# Mutating an antibody Fv against an SDR family oxidoreductase

The target is an SDR family NAD(P)-dependent oxidoreductase from Pseudomonadota, possibly just one domain of it.

Target sequence: MPRILITGTSSGFGRAIVAQFLDRGWEVIATMRNPSAEGLPVSDNLRLMPLDVTDADSIAAAVAEAGLSAA

Starting Fv, numbered sequentially along each chain: VH: QVQLKESGPGLVAPSQSLSITCTVSGFSLTYNLDHWVRQPPGKGLEWLGVIWYDGNTAYNSALMSRLSINRDNSKSQVFLKLNSLQTDDTAIYYCARNSSEIQAGMAYWGQGTLVTVSA VL: DIQMTQSPASLSASVGETVTITCRASENIRKFLAWYQHKQGKSPQLLVYNANNLLEGVPSRFSGSGSGTQFSLKINSLQPEDFGSYYCQHFYRSPLTFGGGTKLEIK

A model of the two together, with the target as the first chain:
């Protein structure tokens, strides 16, 4: 199952992108500064993660988590 | 194999609170989603809410002021609490779980527990 | 909230007939839809997931179709065990509303 990390997923546009990838059978890591499931599909293939694009440690943590199943 | 079983009070008086426990057994390595669903007598299925493995929740908007869902991962238990009971909260209550390969669908269901709200 | 309009509300049919049950969503839910069978005295059982995928163990006479706002469950060559109630449910966003149900009865 392919996996994608998507930023900006608290917006209407970002939510639509998440839904599109889930609909296509992807595992989706949806990132936002303060994670919330509001407006997103309810699926085991959706993971929510915090991401602050201005914080290098936050970016590193999100990328590491996204890569755990990339093999 | 995954099994779910609800345990509830049976009979509860109006204005009190309902608490139901869903115990999940069987092997699971994944981050699963657990739902609560009810069916009042003679009526259809009503989705109540969902809880993620990490404790995030989403609720039926009509009930969210009275409803909370919690989980204890160490005991493989999910809890439903519904406050300020009325007689129309009488229903069979089910817990259900998604499968990790299913985007839309609850593949595993408990047997259900009847809760009667009566003076 | 996304409303799910399921029709017909009840349906009478004979063993061996083919029936179709429909669900209409009030907005585009892509393929985030499931179909369930619910017989009295039993728990609901998932039949179709992601609009058109048949769950393993469900008889092949069941099939789901549709995307967007229009969805159908088709049951070919009805068997005695197929009578009961059927529900659609969307998973597009909270709340995950069910359709109103279809009661399938023996004619």
């Amino acid at each position: 199952m392919p996996r994608i990390l998507i930023t900006g997923t608290s917006s209407g546009f970002g939510r639509a992108i998440v839904a599109q990838f889930l609909d296509r059978g992807w595992e989706v890591i949806a990132t936002m500064r303060n994670p919330s499931a509001e407006g997103l599909p309810v699926s085991d293939n959706l993971r929510l993660m915090p991401l602050d694009v201005t914080d290098a440690d936050s970016i590193a943590a999100a990328v590491a988590e996204a890569g755990l199943s990339a093999a | 194999q995954v099994q779910l079983k609800e345990s509830g009070p049976g009979l509860v008086a109006p204005s009190q609170s309902l608490s139901i426990t869903c115990t999940v057994s069987g092997f699971s390595l994944t981050y699963n989603l657990d739902h609560w669903v009810r069916q009042p007598p003679g009526k259809g299925l009503e989705w109540l809410g969902v809880i993620w493995y990490d404790g995030n929740t989403a609720y039926n908007s009509a009930l969210m002021s009275r409803l909370s869902i919690n989980r204890d991962n160490s005991k493989s238990q999910v809890f439903l609490k519904l406050n300020s009971l009325q007689t129309d909260d009488t229903a069979i209550y089910y817990c259900a779980r998604n499968s990790s390969e299913i985007q839309a669908g609850m593949a595993y269901w408990g047997q259900g527990t009847l809760v009667t709200v009566s003076a | 909230d996304i409303q799910m309009t399921q029709s017909p509300a009840s349906l009478s049919a004979s063993v061996g007939e083919t029936v179709t049950i429909t669900c209409r969503a009030s907005e585009n839910i892509r393929k985030f839809l499931a179909w369930y069978q619910h017989k009295q005295g039993k728990s609901p059982q998932l039949l179709v997931y992601n609009a058109n995928n048949l769950l393993e163990g469900v008889p092949s006479r069941f099939s789901g179709s549709g995307s967007g706002t229009q969805f159908s469950l088709k049951i070919n060559s009805l068997q005695p065990e197929d009578f009961g109630s059927y529900y659609c449910q969307h998973f597009y966003r909270s709340p995950l509303t069910f359709g109103g149900g279809t009661k399938l009865e023996i004619k």

All structures and binding effects described here are computed predictions, not measurements.

## Mutant 1: heavy-chain V50R and light-chain F32Y

Heavy-chain Val50, in CDR-H2, rests against the target's Val42. Light-chain Phe32, in CDR-L1, covers the target's Ala19, Leu22, Asp23 and Pro41.

The predicted verdict on V50R with F32Y is strongly detrimental. The mutant cannot be placed reliably on the target, so its contacts are unknown. A long, charged arginine probably suits the greasy Val42 poorly, though the new tyrosine hydroxyl may share the blame. The starting Fv remains the template, the best design so far and the basis for the next mutant.

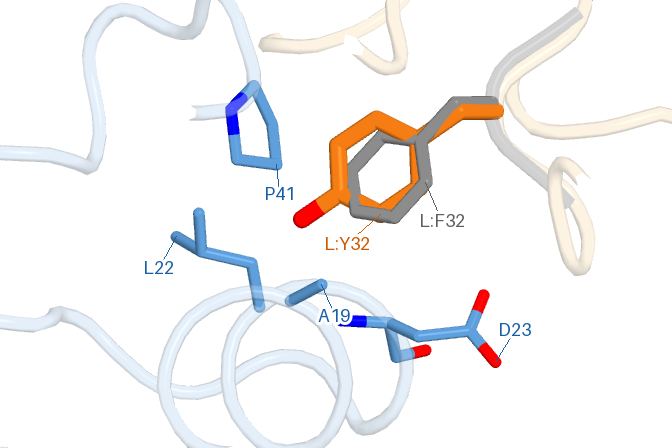
Light-chain F32Y, laid onto the template's pose beside target Ala19, Leu22, Asp23 and Pro41, with the old side chain gray, the new one orange and target residues blue. Each close-up shows one of several predicted models, with close polar atoms joined by dashes; the text goes by what most predictions agree on, which may be fewer bonds.

## Mutant 2: heavy-chain Q103F and light-chain F32Y

Heavy-chain Gln103, in CDR-H3, lies against the target's Leu22 and Asn45 and hydrogen-bonds to Ser43, Asn45 and the Leu22 backbone. Light-chain Phe32 again starts from its patch around Leu22 and Pro41.

The Fv bearing Q103F and F32Y is predicted to bind less well than the template, and it is dropped. No dependable pose emerges. A phenyl ring cannot make glutamine's side-chain hydrogen bonds, which is a plausible cause, but the effect of F32Y cannot be separated out.

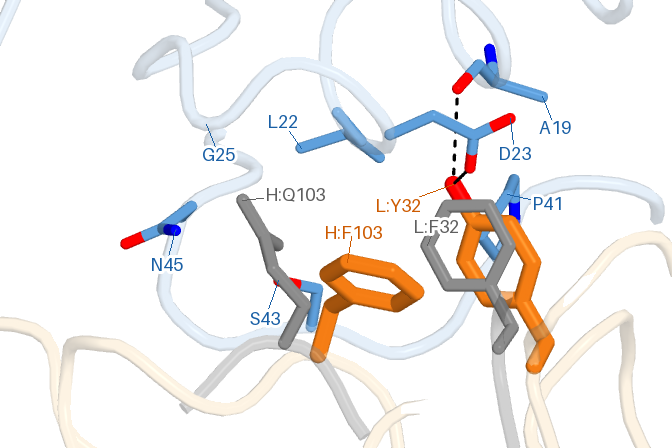
Heavy-chain Q103F and light-chain F32Y among target Ala19, Leu22, Asp23, Gly25, Pro41, Ser43 and Asn45.

## Mutant 3: heavy-chain L33F

Heavy-chain Leu33, in CDR-H1, lies along the target loop formed by Val42, Ser43 and Asp44, with a backbone hydrogen bond to Asp44.

With L33F, predicted binding deteriorates, and the template keeps its leucine. The mutant's placement is uncertain. Both residues are hydrophobic, so the likely difficulty is fitting a larger, rigid ring among the present neighbors.

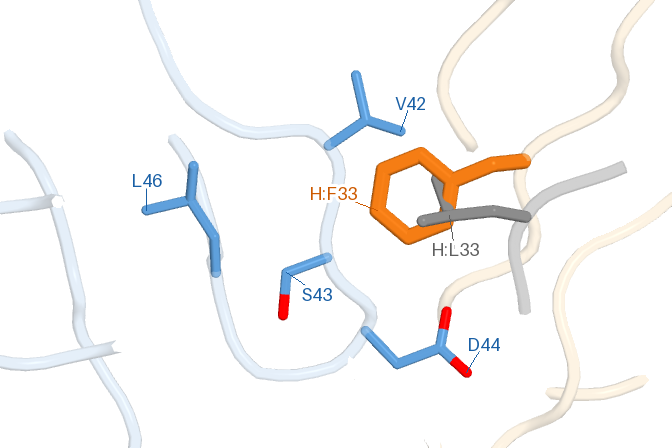
Heavy-chain L33F beside target Val42, Ser43, Asp44 and Leu46.

## Mutant 4: heavy-chain W52Q

Heavy-chain Trp52, in CDR-H2, sets its ring against the target's Ala37 and Val42.

W52Q comes out as severely detrimental to predicted binding and is discarded. The model finds no convincing arrangement for the complex. A slim, polar glutamine presumably cannot replace the broad surface that tryptophan offers these nonpolar residues.

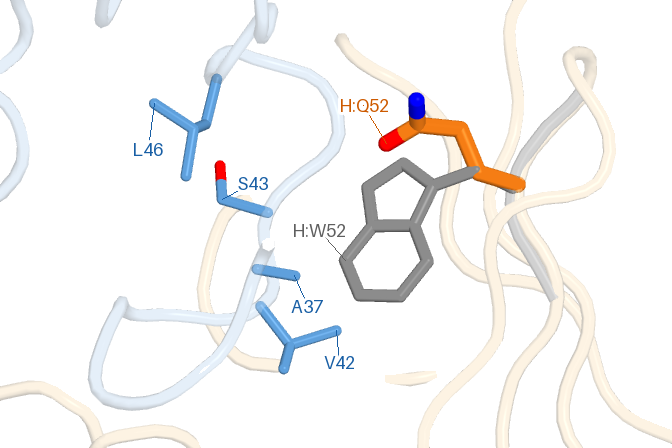
Heavy-chain W52Q, laid onto the template's pose near target Ala37, Val42, Ser43 and Leu46.

## Mutant 5: heavy-chain Q103W

Heavy-chain Gln103 links the target's helix, at Leu22, to its loop, at Ser43 and Asn45, through hydrogen bonds.

The Fv carrying Q103W is expected to hold the target less tightly than the template, which stays unchanged. Its pose is unresolved. Tryptophan is bulky and can donate a hydrogen bond, but it lacks glutamine's accepting oxygen. Together with mutant 2, this suggests that the site prefers a flexible amide to an aromatic ring.

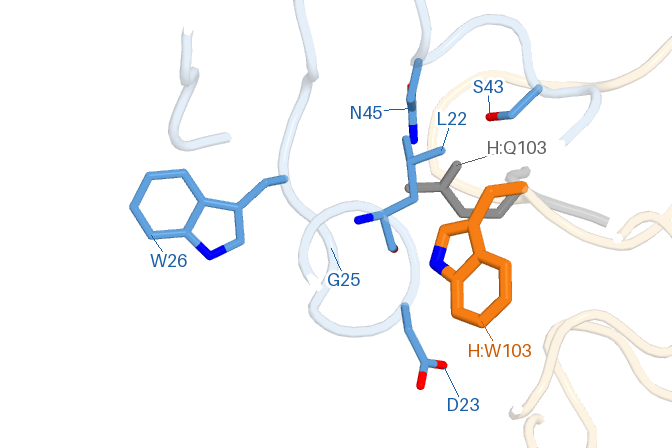
Heavy-chain Q103W near target Leu22, Asp23, Gly25, Trp26, Ser43 and Asn45.

## Mutant 6: light-chain K31N

Light-chain Lys31, in CDR-L1, leans against Asp23 on the target's helix.

For K31N, binding probably stays about the same. Asn31 keeps the contact and adds a hydrogen bond to Asp23, while light-chain Arg30 gains a salt bridge to that aspartate. These gains may merely offset the loss of lysine's positive charge near an acid. The template retains Lys31.

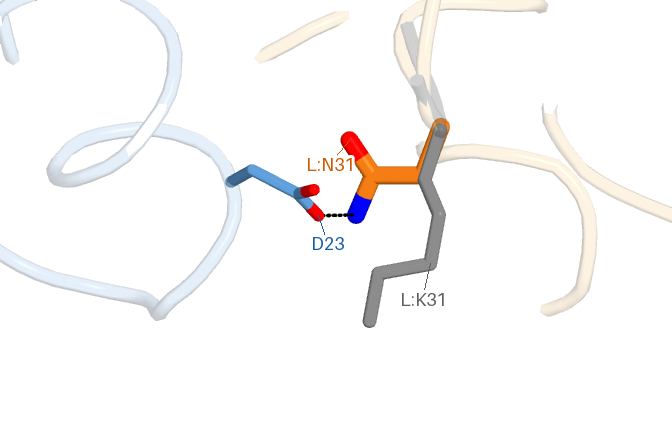
Light-chain K31N next to target Asp23.

## Mutant 7: heavy-chain L33R and light-chain R30L

Heavy-chain Leu33 lines the target loop from Val42 to Asp44. Light-chain Arg30, in CDR-L1, touches the target's Ala19 and Asp23 and hydrogen-bonds to Gln20.

The prediction for L33R with R30L is unfavorable, so the pair is set aside. There is no trustworthy pose to inspect. Arginine might seem a natural partner for Asp44, but it could also bury a charge beside Val42. This mutant alone cannot show which mutation is responsible.

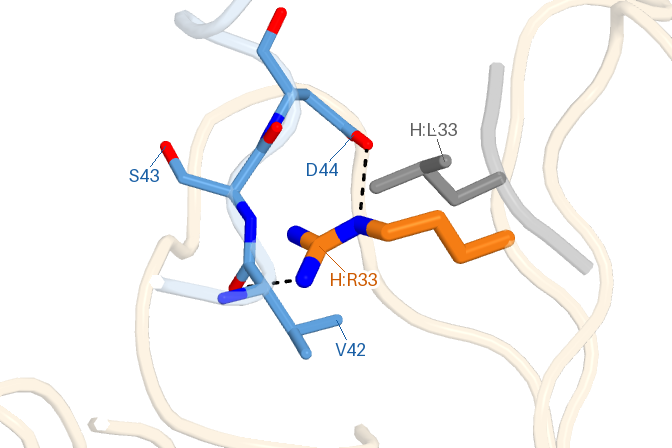
Heavy-chain L33R beside target Val42, Ser43 and Asp44.

## Mutant 8: heavy-chain Y31S and S100R

Heavy-chain Tyr31, in CDR-H1, rests on the target's Arg47. Heavy-chain Ser100, in CDR-H3, makes a backbone hydrogen bond to the target's Asp44.

The Fv with Y31S and S100R is predicted to bind more tightly and becomes the new template. Ser31 gives up Arg47 and only brushes Asp44, while Arg100 preserves the backbone bond. These contacts do not explain the gain. Added positive charge near an acidic residue may help, but neither mutation is tested alone.

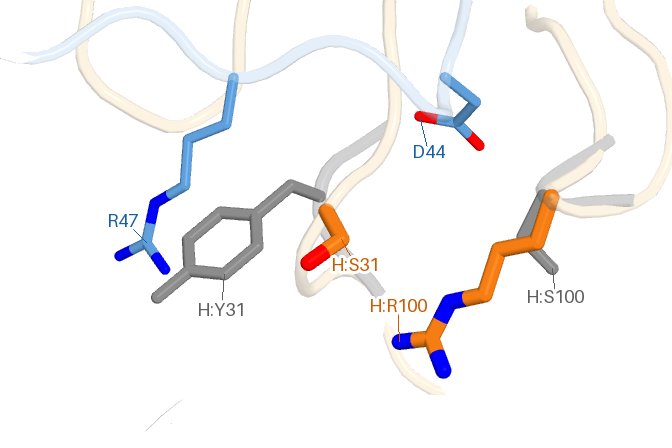
Heavy-chain S100R and Y31S with target Asp44 and Arg47.

## Mutant 9: heavy-chain L33F

In the template containing Ser31 and Arg100, heavy-chain Leu33 still contacts the target's Val42, Ser43 and Asp44 and keeps its backbone bond to Asp44.

On this background, L33F is expected to weaken binding, and it is not adopted. The pose is again uncertain. The changes at heavy-chain positions 31 and 100 apparently do not help the ring fit.

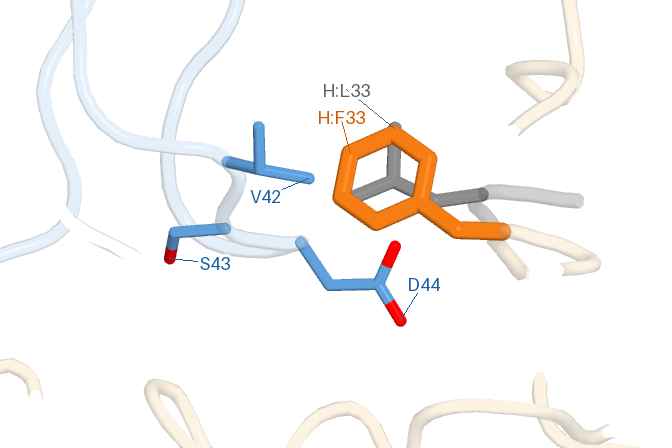
Heavy-chain L33F with target Val42, Ser43 and Asp44.

## Mutant 10: light-chain R30L

Light-chain Arg30 stretches across the target's Ala19, Gln20 and Asp23, with a hydrogen bond to Gln20.

R30L is judged beneficial to predicted binding and joins the template. Leu30 covers the same stretch of helix without the hydrogen bond. Light-chain Lys31 gains a salt bridge to Asp23, while heavy-chain Arg100 loses its backbone bond to Asp44.

Leucine probably supplies the nonpolar contact at a lower cost in shed water and lost flexibility, leaving Lys31 to pair with the acid. The result also points toward L33R as the problem in mutant 7, although the templates differ.

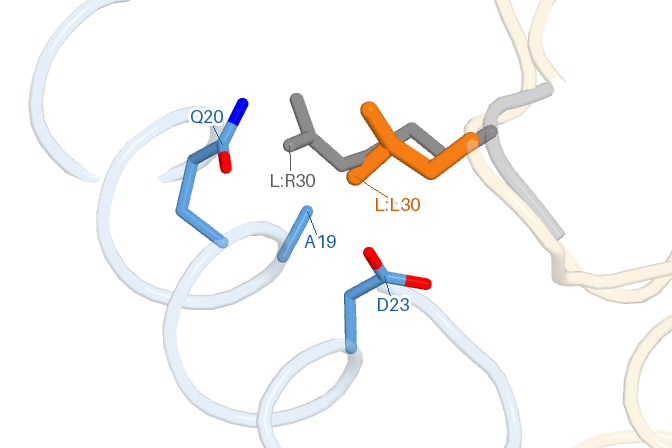
Light-chain R30L against target Ala19, Gln20 and Asp23.

## Mutant 11: heavy-chain L33F

The template now includes light-chain Leu30. Its heavy-chain Leu33 still sits against the target's Val42, Ser43 and Asp44.

The Fv bearing L33F is modelled as a weaker binder than the template, so leucine stays. Phe33 touches the same loop residues, but its neighbors suffer. Heavy-chain Val50 and Trp52 lose their packing with Val42, and heavy-chain Gln103 loses its packing with Leu22. Trp52 picks up the target's Leu48, apparently too little to compensate. The pattern suggests crowding, with the ring pushing other contacts apart.

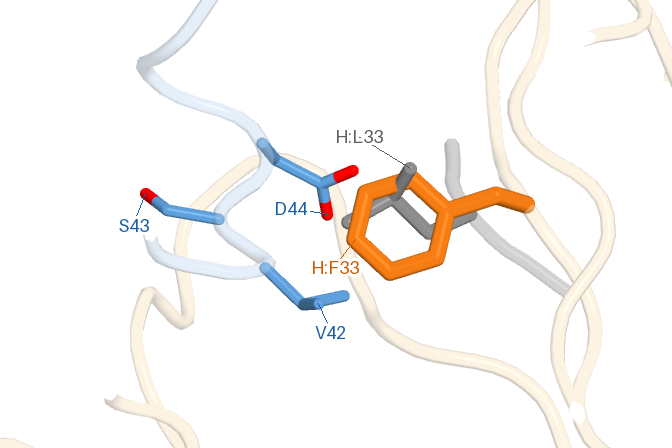
Heavy-chain L33F along target Val42, Ser43 and Asp44.

## Mutant 12: heavy-chain N56D and R100N

Heavy-chain Asn56, in CDR-H2, grazes the target's Leu48. Heavy-chain Arg100 has only light contact with Asp44 and Asn45 in this template.

With N56D and R100N, binding probably declines, and neither is kept. Asp56 has no consistent partner on the target, and Asn100 just skims Asp44, although heavy-chain Gln103 gains a hydrogen bond to Asn45. Both mutations make the Fv more negative, which may be unhelpful near Asp44, but the small contact changes do not settle the cause.

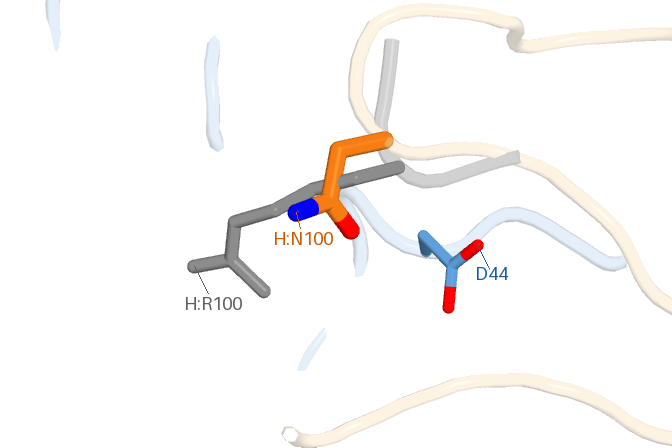
Heavy-chain R100N near target Asp44.

## Mutant 13: heavy-chain L33F and light-chain L96A

Heavy-chain Leu33 contacts the target loop from Val42 to Asp44. Light-chain Leu96, in CDR-L3, also presses on Val42.

The computed verdict on L33F with L96A is favorable, and both enter the template. Phe33 retains the loop contacts, while Ala96 hardly reaches Val42. Heavy-chain Trp52 gains a hydrogen bond to the Ser43 backbone, and heavy-chain Arg100 gains a backbone bond to Asn45. Heavy-chain Gln103 no longer packs against Asn45.

L33F alone is unfavorable on this same template, so L96A makes the difference. Shrinking one side chain around Val42 probably makes room for enlarging another. L96A is not tested by itself, so whether the phenylalanine adds anything remains open.

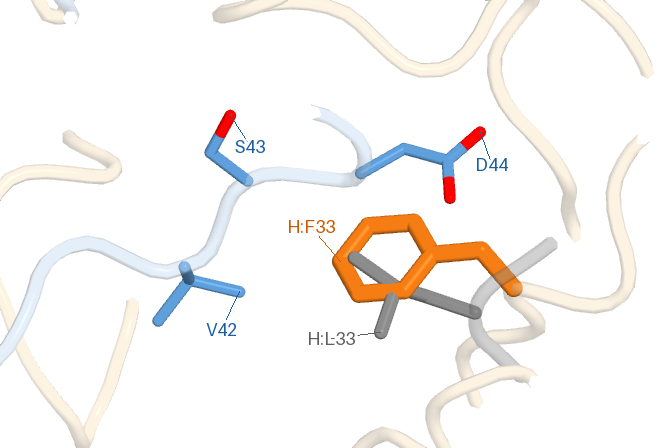
Heavy-chain L33F next to target Val42, Ser43 and Asp44.

## Mutant 14: heavy-chain W52I and light-chain F91R

Heavy-chain Trp52 now covers the target's Ala37 and Val42 and hydrogen-bonds to the backbone at Ser43 and Leu46. Light-chain Phe91, in CDR-L3, touches Val42 and makes a backbone-to-backbone hydrogen bond with it.

The Fv carrying W52I and F91R is predicted to bind far more weakly than the template and is rejected. It settles into no credible pose. Isoleucine lacks tryptophan's breadth and ring NH, and arginine brings charge toward Val42. Either could be damaging, and the first would agree with W52Q.

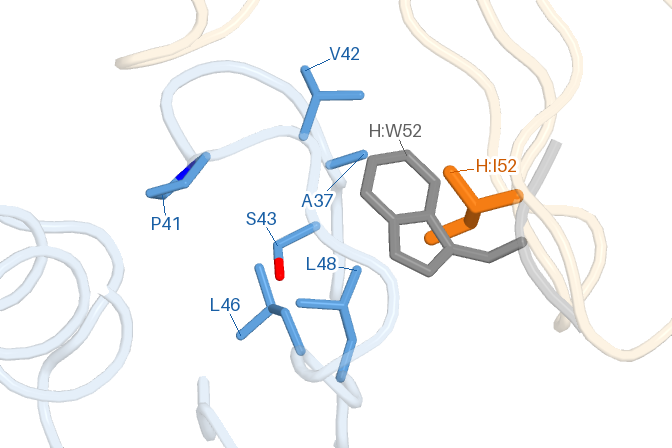
Heavy-chain W52I among target Ala37, Pro41, Val42, Ser43, Leu46 and Leu48.

## Mutant 15: light-chain L30N and F91T

Light-chain Leu30 lies over the target's Ala19, Gln20 and Asp23. Light-chain Phe91 holds Val42 through both packing and a backbone bond.

For L30N with F91T, predicted binding falls, and the template stands. Asn30 makes only faint contact with the helix, and light-chain Lys31 loses its salt bridge to Asp23. Thr91 preserves the backbone bond but not the packing against Val42. Smaller, more polar side chains probably leave both sites underfilled, though their shares of the loss are unknown.

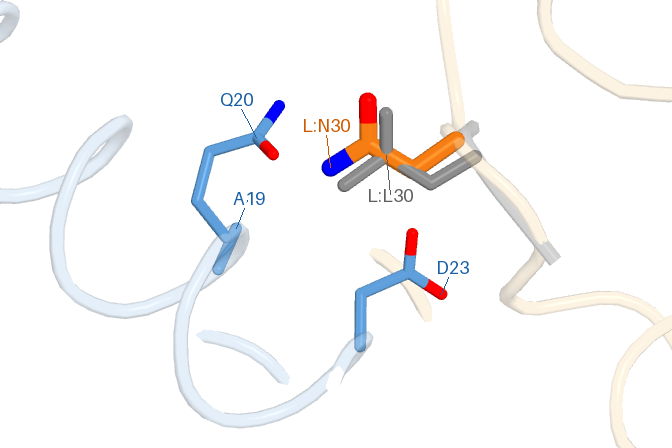
Light-chain L30N beside target Ala19, Gln20 and Asp23.

## The resulting Fv

The best design is mutant 13, which carries heavy-chain Y31S, L33F and S100R with light-chain R30L and L96A. It is predicted to bind far better than the starting Fv, and its interface is modelled with confidence.

Final sequence: VH: QVQLKESGPGLVAPSQSLSITCTVSGFSLTSNFDHWVRQPPGKGLEWLGVIWYDGNTAYNSALMSRLSINRDNSKSQVFLKLNSLQTDDTAIYYCARNSREIQAGMAYWGQGTLVTVSA VL: DIQMTQSPASLSASVGETVTITCRASENILKFLAWYQHKQGKSPQLLVYNANNLLEGVPSRFSGSGSGTQFSLKINSLQPEDFGSYYCQHFYRSPATFGGGTKLEIK

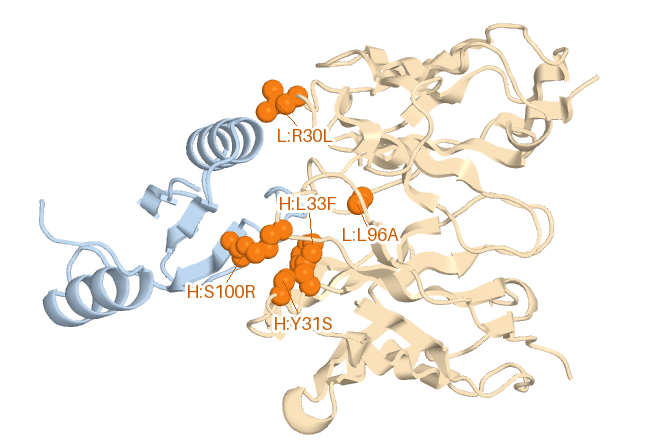
The whole final complex, with the target pale blue, the Fv pale orange and side chains that differ from the start shown as orange spheres.

## What the target wants from a binder

The predictions favor a snug, nonpolar enclosure around the target's Val42, built from heavy-chain Phe33, Val50 and Trp52 and light-chain Phe91. Volume appears to be shared across the chains, since Phe33 is favored only in the company of light-chain Ala96. Trp52 offers both a broad ring and hydrogen bonding to the target backbone.

On the target's helix, the predictions favor hydrophobic cover from light-chain Leu30 and Phe32. Light-chain position 31 suits a partner for Asp23, with lysine and asparagine faring alike when compared. Heavy-chain position 103 favors glutamine, whose amide reaches Ser43 and the Leu22 backbone.

Heavy-chain Ser31 and Arg100 are supported only as a pair. In the final model, Ser31 hydrogen-bonds to Asp44, and Arg100 forms a salt bridge with the target's Glu27 despite lying near the like-charged Arg47.

The predictions argue against replacing heavy-chain Trp52, putting large aromatics at heavy-chain position 103, or enlarging heavy-chain position 33 without making room. With less certainty, because these mutations come in pairs, they also disfavor arginine around Val42, tyrosine at light-chain position 32, small polar residues at light-chain positions 30 and 91, and a more negative heavy-chain surface.